Mutating an antibody Fv against MarA

The target is the multiple antibiotic resistance protein MarA from Bacillota: MEWIERLNSAVEYMEDHLLEKIDYEKVAEIANFPAYHFQRMFFYMTNISVSEYIRRRKMSLAAVDLQDAGAKVIDIALKYGYDSPTAFNRAFQSIHGIAHHL

The starting Fv, with heavy (HC) and light (LC) chains each numbered sequentially: VH: EVQLQQSGGELAKPGASVKMSCKSSGYEFLLIQDHWAKQAAGAGLEWIGYIFLHFALIAYNAAFKGKATLAADKSSSTAYMAAAALTSEDSAVYYCARKDLASRMYWGQGTTLTVSS VL: DVLMTQAPLTLPVSLGDQASISCRSSQALYYFNLPIGLEWYLQKPGQSPALLIYKLSNRASGVPDRFSGSGSGTDFTLKISRVEAEDLGVYYCFQTLFDERTFGGGTKLEIK

The two are predicted to dock like this:
Amino acid sequence: MEWIERLNSAVEYMEDHLLEKIDYEKVAEIANFPAYHFQRMFFYMTNISVSEYIRRRKMSLAAVDLQDAGAKVIDIALKYGYDSPTAFNRAFQSIHGIAHHL
Amino acid sequence: EVQLQQSGGELAKPGASVKMSCKSSGYEFLLIQDHWAKQAAGAGLEWIGYIFLHFALIAYNAAFKGKATLAADKSSSTAYMAAAALTSEDSAVYYCARKDLASRMYWGQGTTLTVSS
Amino acid sequence: DVLMTQAPLTLPVSLGDQASISCRSSQALYYFNLPIGLEWYLQKPGQSPALLIYKLSNRASGVPDRFSGSGSGTDFTLKISRVEAEDLGVYYCFQTLFDERTFGGGTKLEIK
Repeated sequence: MEWIERLNSAVEYMEDHLLEKIDYEKVAEIANFPAYHFQRMFFYMTNISVSEYIRRRKMSLAAVDLQDAGAKVIDIALKYGYDSPTAFNRAFQSIHGIAHHL
Repeated sequence: EVQLQQSGGELAKPGASVKMSCKSSGYEFLLIQDHWAKQAAGAGLEWIGYIFLHFALIAYNAAFKGKATLAADKSSSTAYMAAAALTSEDSAVYYCARKDLASRMYWGQGTTLTVSS
Repeated sequence: DVLMTQAPLTLPVSLGDQASISCRSSQALYYFNLPIGLEWYLQKPGQSPALLIYKLSNRASGVPDRFSGSGSGTDFTLKISRVEAEDLGVYYCFQTLFDERTFGGGTKLEIK
């Protein structure tokens, strides 16, 4: 179905731009929806918001990065758009339930 | 209509680990979610967690963190749930469920786990 | 984290009665004026759970119109206008709004 392909393209755009400030209007344009309708439809299908999806995906990628032997929390925090290791640790712990250290 | 085929029943000893599977027909949507639930004999349903099949995004019930591990293999359309350090408290039927595009949940037939005492 | 409390735990009825099952959440279930993430399931003896109602009030495919879901905020109700023998079993509410999904404790619908 063409509308599924458009939705998948919007998801891939989000996945490709997780390290940047995602333009939600651009995401909705790729999906061929007005921005408000895209937010509602995304939640209707997934039961999580677009912003929560992005936040959770960032923390999943960060968990992988932290497994690298040379990983520093401050570098990873900056990579994923956090102002400090403290802010990053809070977000990471809220999603994973444990400290970000491995 | 989505059909979910869960792996067969398991008999395990205390302290062992188990891995269950849930296979579905193919799909095109990248945001497919697979959910898991537990039901001990005579008890209600407990939600365990979900996983997005295509992307590593997992959520757990806090009570199951450290007990259950969810994984997926998108190439075979299969979700997995593993449980470790088994006790008799882990004996239950375990269900998988999948959301369709209309956000309706379809349930597998269940996998019975029996942990001997 | 969201506690879902069902009442009654057991609901004895006669065939043809109207039945009403209550579900209360510890937090309001709202999102952008959308149908809230509340579902109702029926589990018949020896079977998997089966979806009855999704997004508060939408009947799943094949569910008779004698089933209706309603509610708002923290208070939700499943009604069965005329109970039939096939309606017997355990009913669960299930919230899907918050990341950690939660089931209600169940309500057993049984014959007096």

All structures and outcomes here are computed rather than measured, so read every effect on binding as a prediction.

1. With the starting Fv as the reference, is HC alanine 59 to aspartate a gain, a loss or neutral for binding? A large predicted loss. HC Ala59 only grazes target Arg56, and the variant has no reliable bound position. An acid near an arginine looks attractive, and such a slight contact does not explain the drop.

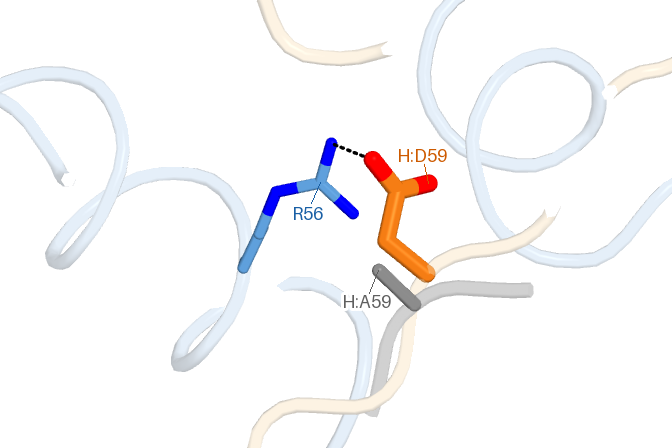
HC alanine 59 to aspartate beside target Arg56, with the old side chain gray, the new one orange and the target blue. These views use one predicted model apiece and draw its polar contacts as dashes; the text follows the consensus of the predictions, so the two can differ.

2. True or false: HC isoleucine 58 to aspartate, HC serine 103 to methionine and LC leucine 34 to tyrosine together favor binding? False; predicted binding falls sharply. In the reference, HC Ile58 brushes target Arg56, HC Ser103 hydrogen-bonds to the backbone of target Tyr44, and LC Leu34 rests against target Phe43. Methionine lacks serine's hydroxyl, but with three mutations and an uncertain complex, none can be singled out.

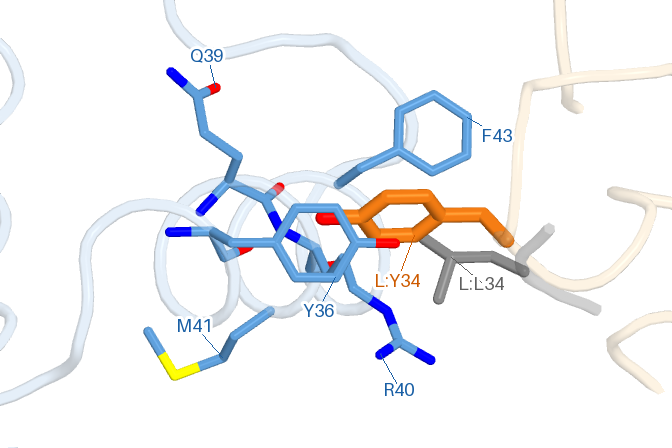
LC leucine 34 to tyrosine, overlaid on the reference pose, with target Gln39, Arg40 and Phe43.

3. Are LC tyrosine 31 to arginine and LC threonine 96 to arginine bad news for binding? Yes, very bad news in the prediction. LC Tyr31 has no lasting contact in the reference, while LC Thr96 hydrogen-bonds to target Asn47. The variant cannot be placed with confidence, perhaps because a long, charged arginine fits poorly where a small hydroxyl sits.

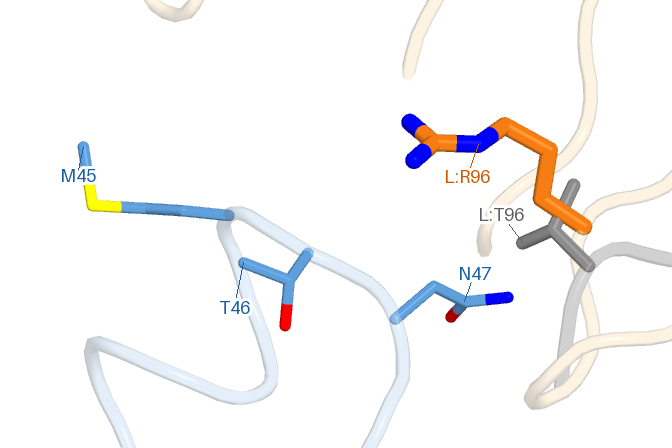
LC threonine 96 to arginine near target Met45, Thr46 and Asn47.

4. With HC phenylalanine 52 to leucine, LC tyrosine 31 to glycine and LC leucine 97 to phenylalanine, would the Fv lose grip? Yes, its modeled grip loosens greatly. HC Phe52 lies against target Thr46 and Ile48, and LC Leu97 against target Phe43. Shrinking one hydrophobic side chain and enlarging the other may spoil the fit, and glycine may slacken its loop, but no trustworthy complex emerges to check.

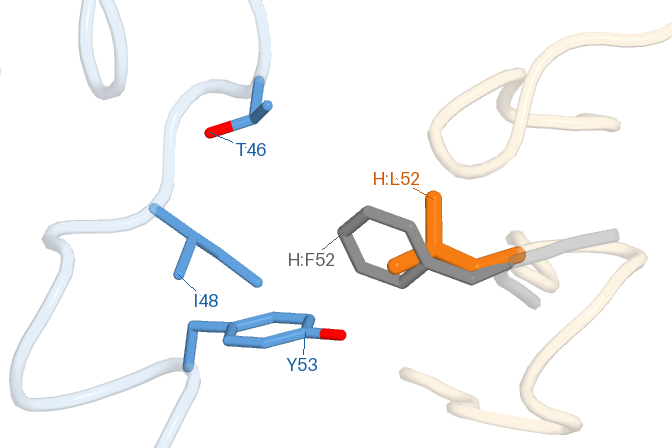
HC phenylalanine 52 to leucine with target Thr46, Ile48 and Tyr53.

5. What is the verdict on HC leucine 57 to methionine: a help, a hindrance or neither? A major hindrance to predicted binding. HC Leu57, in the second heavy-chain binding loop, nestles among target Tyr53, Arg56 and Arg57. Methionine is also hydrophobic, yet leaves the binding mode unresolved, suggesting that this site prefers a compact, branched side chain to a long, flexible one.

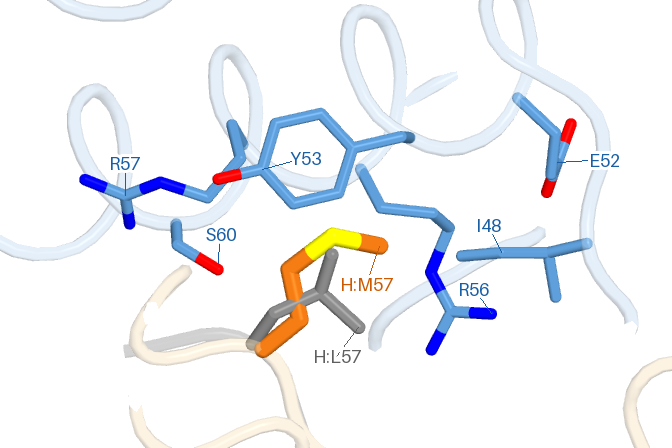
HC leucine 57 to methionine, overlaid on the reference pose, with target Tyr53, Arg56 and Arg57.

6. Does a variant with HC leucine 31 to histidine, HC phenylalanine 52 to arginine and LC phenylalanine 32 to leucine hold on as well as before? No, it is predicted to hold on far less well. HC Leu31 sits among target Val11, Phe42, Thr46 and Tyr53, with HC Phe52 covering the adjoining surface, while LC Phe32 only skims target Arg40. No convincing pose remains, plausibly because two polar side chains now face a largely hydrophobic patch.

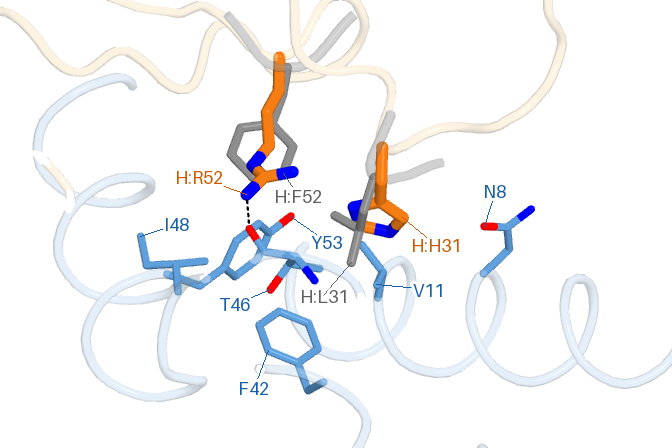
HC leucine 31 to histidine and HC phenylalanine 52 to arginine with target Val11, Phe42, Thr46, Ile48 and Tyr53.

7. Do HC glutamine 33 to arginine, LC tyrosine 31 to glycine and LC leucine 97 to isoleucine add up to a gain, a loss or no change? A large computed loss. In the reference, HC Gln33 hydrogen-bonds to the backbone of target Thr46, and LC Leu97 touches target Phe43. Arginine may be too long to keep that bond, though the variant's placement is uncertain and the other mutations may contribute.

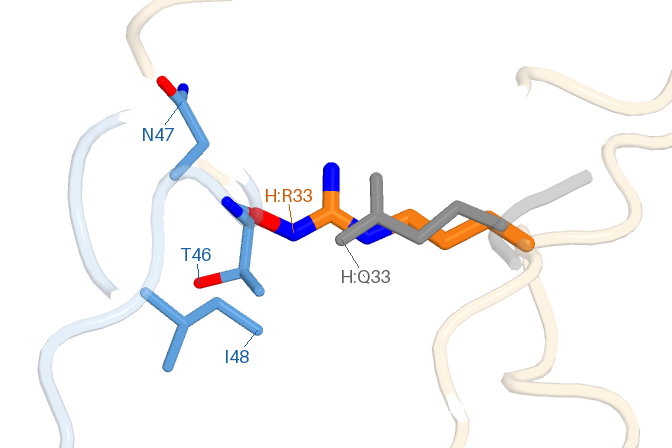
HC glutamine 33 to arginine beside target Thr46, Asn47 and Ile48.

8. True or false: LC lysine 55 to serine favors binding over the reference? False; it is predicted to disfavor binding strongly. LC Lys55 lies against target Tyr44, and the variant has no well-defined pose. Lysine's long hydrocarbon stretch can cover an aromatic ring, which serine is probably too short to reach.

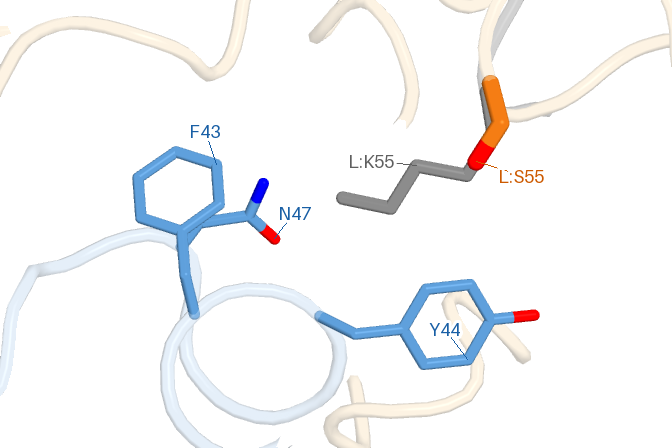
LC lysine 55 to serine, overlaid on the reference pose, with target Phe43, Tyr44 and Asn47.

9. Is HC leucine 101 to proline bad news for binding? No, it is predicted to be good news, and this variant becomes the reference. In the third heavy-chain binding loop, leucine touches target Trp3 and Ile4, whereas proline meets target Leu7 and Met45. HC Phe29 trades target Met45 for Trp3 and Ile4, and HC Glu28 also reaches target Ile4. Proline's ring may stiffen the loop while sharing this hydrophobic patch more effectively. That apparently outweighs losing the HC Ser103 bond to target Tyr44 and the LC Leu34 contact with target Phe43.

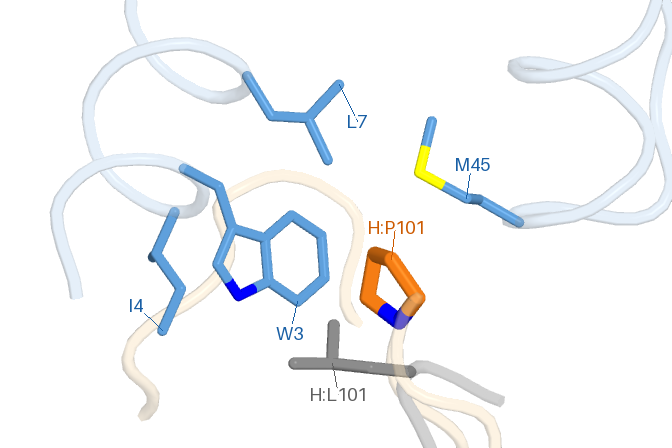
HC leucine 101 to proline with target Trp3, Ile4, Leu7 and Met45.

10. Would HC alanine 102 to glycine, LC tyrosine 31 to phenylalanine and LC phenylalanine 32 to tyrosine loosen the grip? Yes, the predicted grip is much weaker. HC Gly102 gives up alanine's contact with target Trp3, and LC Tyr32 loses phenylalanine's packing against target Arg40, while LC Phe31 stays on target Phe43. HC Pro101 picks up target Trp3, but HC Glu28, HC Phe29 and HC Leu31 lose contacts along the target's first helix. Thinner packing is a likely cause.

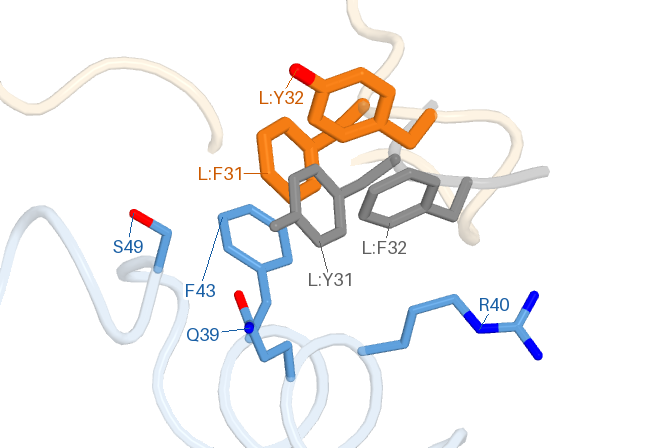
LC tyrosine 31 to phenylalanine and LC phenylalanine 32 to tyrosine with target Arg40 and Phe43.

11. Is LC threonine 96 to valine a help, a hindrance or neither? A hindrance to modeled binding. LC Thr96 hydrogen-bonds to target Asn47 through both backbone and side chain, and valine keeps only the backbone bond. The pose also shifts, exchanging several heavy-chain contacts. Since the two residues have nearly the same shape, the hydroxyl appears to be what matters.

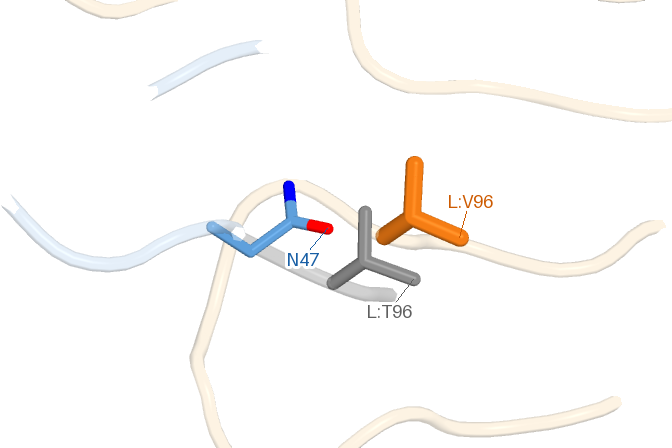
LC threonine 96 to valine beside target Asn47.

12. Does the Fv hold on just as well with HC phenylalanine 55 to leucine, HC alanine 102 to leucine and LC tyrosine 31 to phenylalanine? No, its predicted hold is weaker. HC Phe55 spans target Val11, Glu15 and Arg57 and makes a backbone hydrogen bond to that arginine. HC Leu55 reaches only target Glu15 and Tyr53, and HC Leu31 loses touch with that tyrosine. The other two mutated positions keep their partners, so the missing ring is the leading suspect, though it is not tested alone.

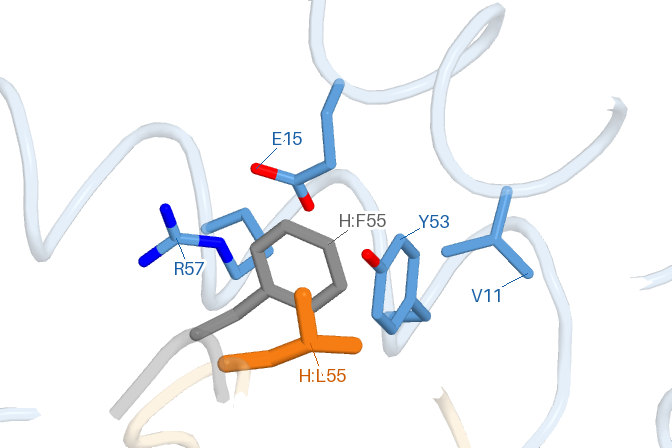
HC phenylalanine 55 to leucine with target Val11, Glu15, Tyr53 and Arg57.

13. Does HC leucine 30 to proline count as a gain, a loss or neutral? A large predicted loss. HC Leu30 leans on target Asn8 and Glu12, and its backbone hydrogen-bonds to that asparagine. Proline has no amide hydrogen and restricts the backbone, so it may break the bond or bend the loop. The variant gives no dependable structure to tell which.

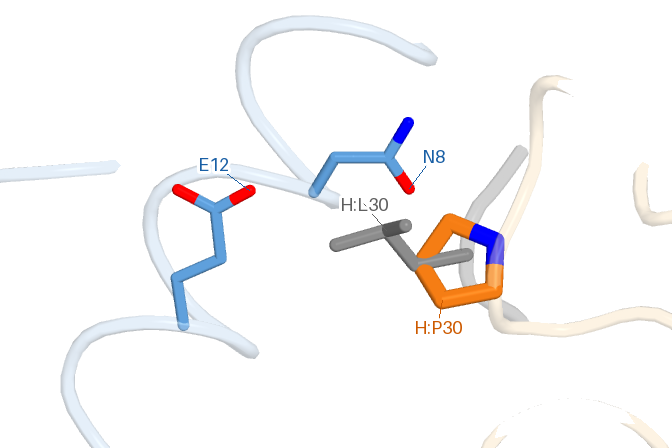
HC leucine 30 to proline near target Asn8 and Glu12.

14. True or false: HC phenylalanine 55 to tyrosine, HC alanine 56 to glycine and LC leucine 34 to glutamate favor binding? True, as predicted here, and all three join HC Pro101 in the reference. HC Tyr55 preserves the contacts with target Val11, Glu15 and Arg57, and HC Gly56 gives up only a faint touch on target Ser60. LC Leu34 hardly reaches target Arg40 and Tyr44, but glutamate forms a salt bridge with that arginine. The charge pair is a plausible contributor, although the credit belongs to the set.

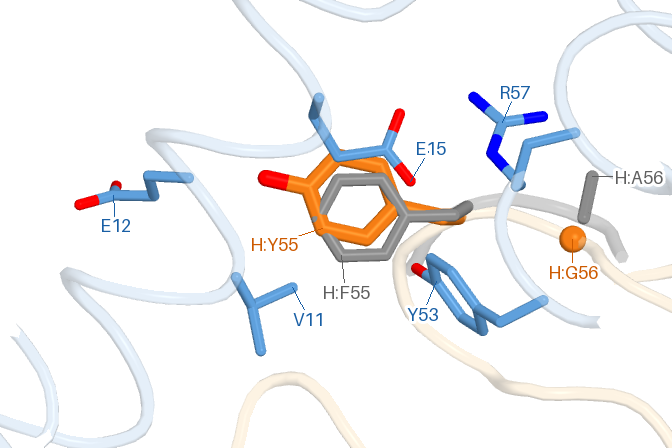
HC phenylalanine 55 to tyrosine and HC alanine 56 to glycine with target Val11, Glu15 and Arg57.

15. Are HC leucine 57 to valine and LC aspartate 99 to glutamate bad news for binding? No, they are good news for predicted binding, and both are kept. HC Val57 lets go of target Ile48 but retains target Tyr53, Arg56 and Arg57. The backbones of HC Gly56 and HC Ile58 gain hydrogen bonds to target Ser60 and Arg56, respectively, perhaps because the smaller branched residue lets the loop settle closer. HC Leu30 also picks up target Val11. LC Glu99 keeps the salt bridge to target Arg56 and adds packing against it, despite approaching the like charge of target Glu52. Either mutation, or both, could account for the gain.

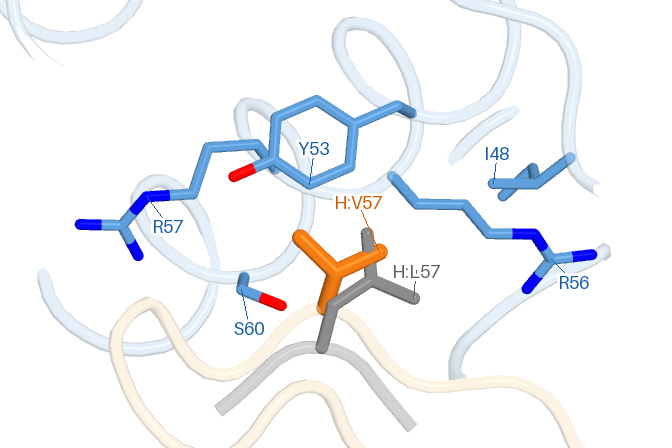
HC leucine 57 to valine with target Ile48, Tyr53, Arg56, Arg57 and Ser60.

The best design overall carries HC Tyr55, HC Gly56, HC Val57, HC Pro101, LC Glu34 and LC Glu99, and is predicted to bind far better than the starting Fv: VH: EVQLQQSGGELAKPGASVKMSCKSSGYEFLLIQDHWAKQAAGAGLEWIGYIFLHYGVIAYNAAFKGKATLAADKSSSTAYMAAAALTSEDSAVYYCARKDPASRMYWGQGTTLTVSS VL: DVLMTQAPLTLPVSLGDQASISCRSSQALYYFNEPIGLEWYLQKPGQSPALLIYKLSNRASGVPDRFSGSGSGTDFTLKISRVEAEDLGVYYCFQTLFEERTFGGGTKLEIK

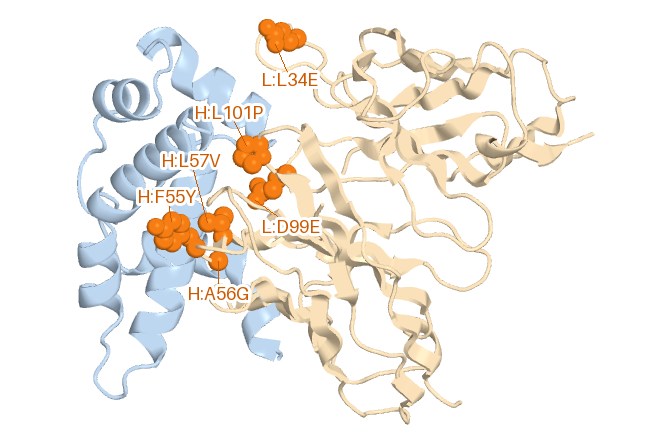
The final complex, with the target pale blue, the Fv pale orange and the side chains that differ from the start as orange spheres.

For MarA, the predictions favor hydrophobic cover over target Trp3, Ile4, Leu7, Val11, Met45 and Tyr53, supplied by HC Phe29, HC Leu31, HC Phe52, HC Pro101 and HC Ala102. Around target Arg57, they favor an aromatic ring at HC 55 and a compact, branched side chain at HC 57.

Among polar contacts, they favor a hydroxyl at LC 96 for target Asn47, a long side chain at LC 55 for target Tyr44, and keeping the bonds from HC Leu30 and HC Gln33 to target Asn8 and Thr46. An acid suits LC 99, opposite target Arg56. One may also suit LC 34, though its bridge to target Arg40 is not among the final model's steady contacts.

The single changes they disfavor are proline at HC 30, methionine at HC 57, aspartate at HC 59, serine at LC 55 and valine at LC 96. Less certainly, because the evidence comes from combined mutations, they argue against putting polar side chains on the hydrophobic patch or arginines in place of shorter hydrogen-bonding residues.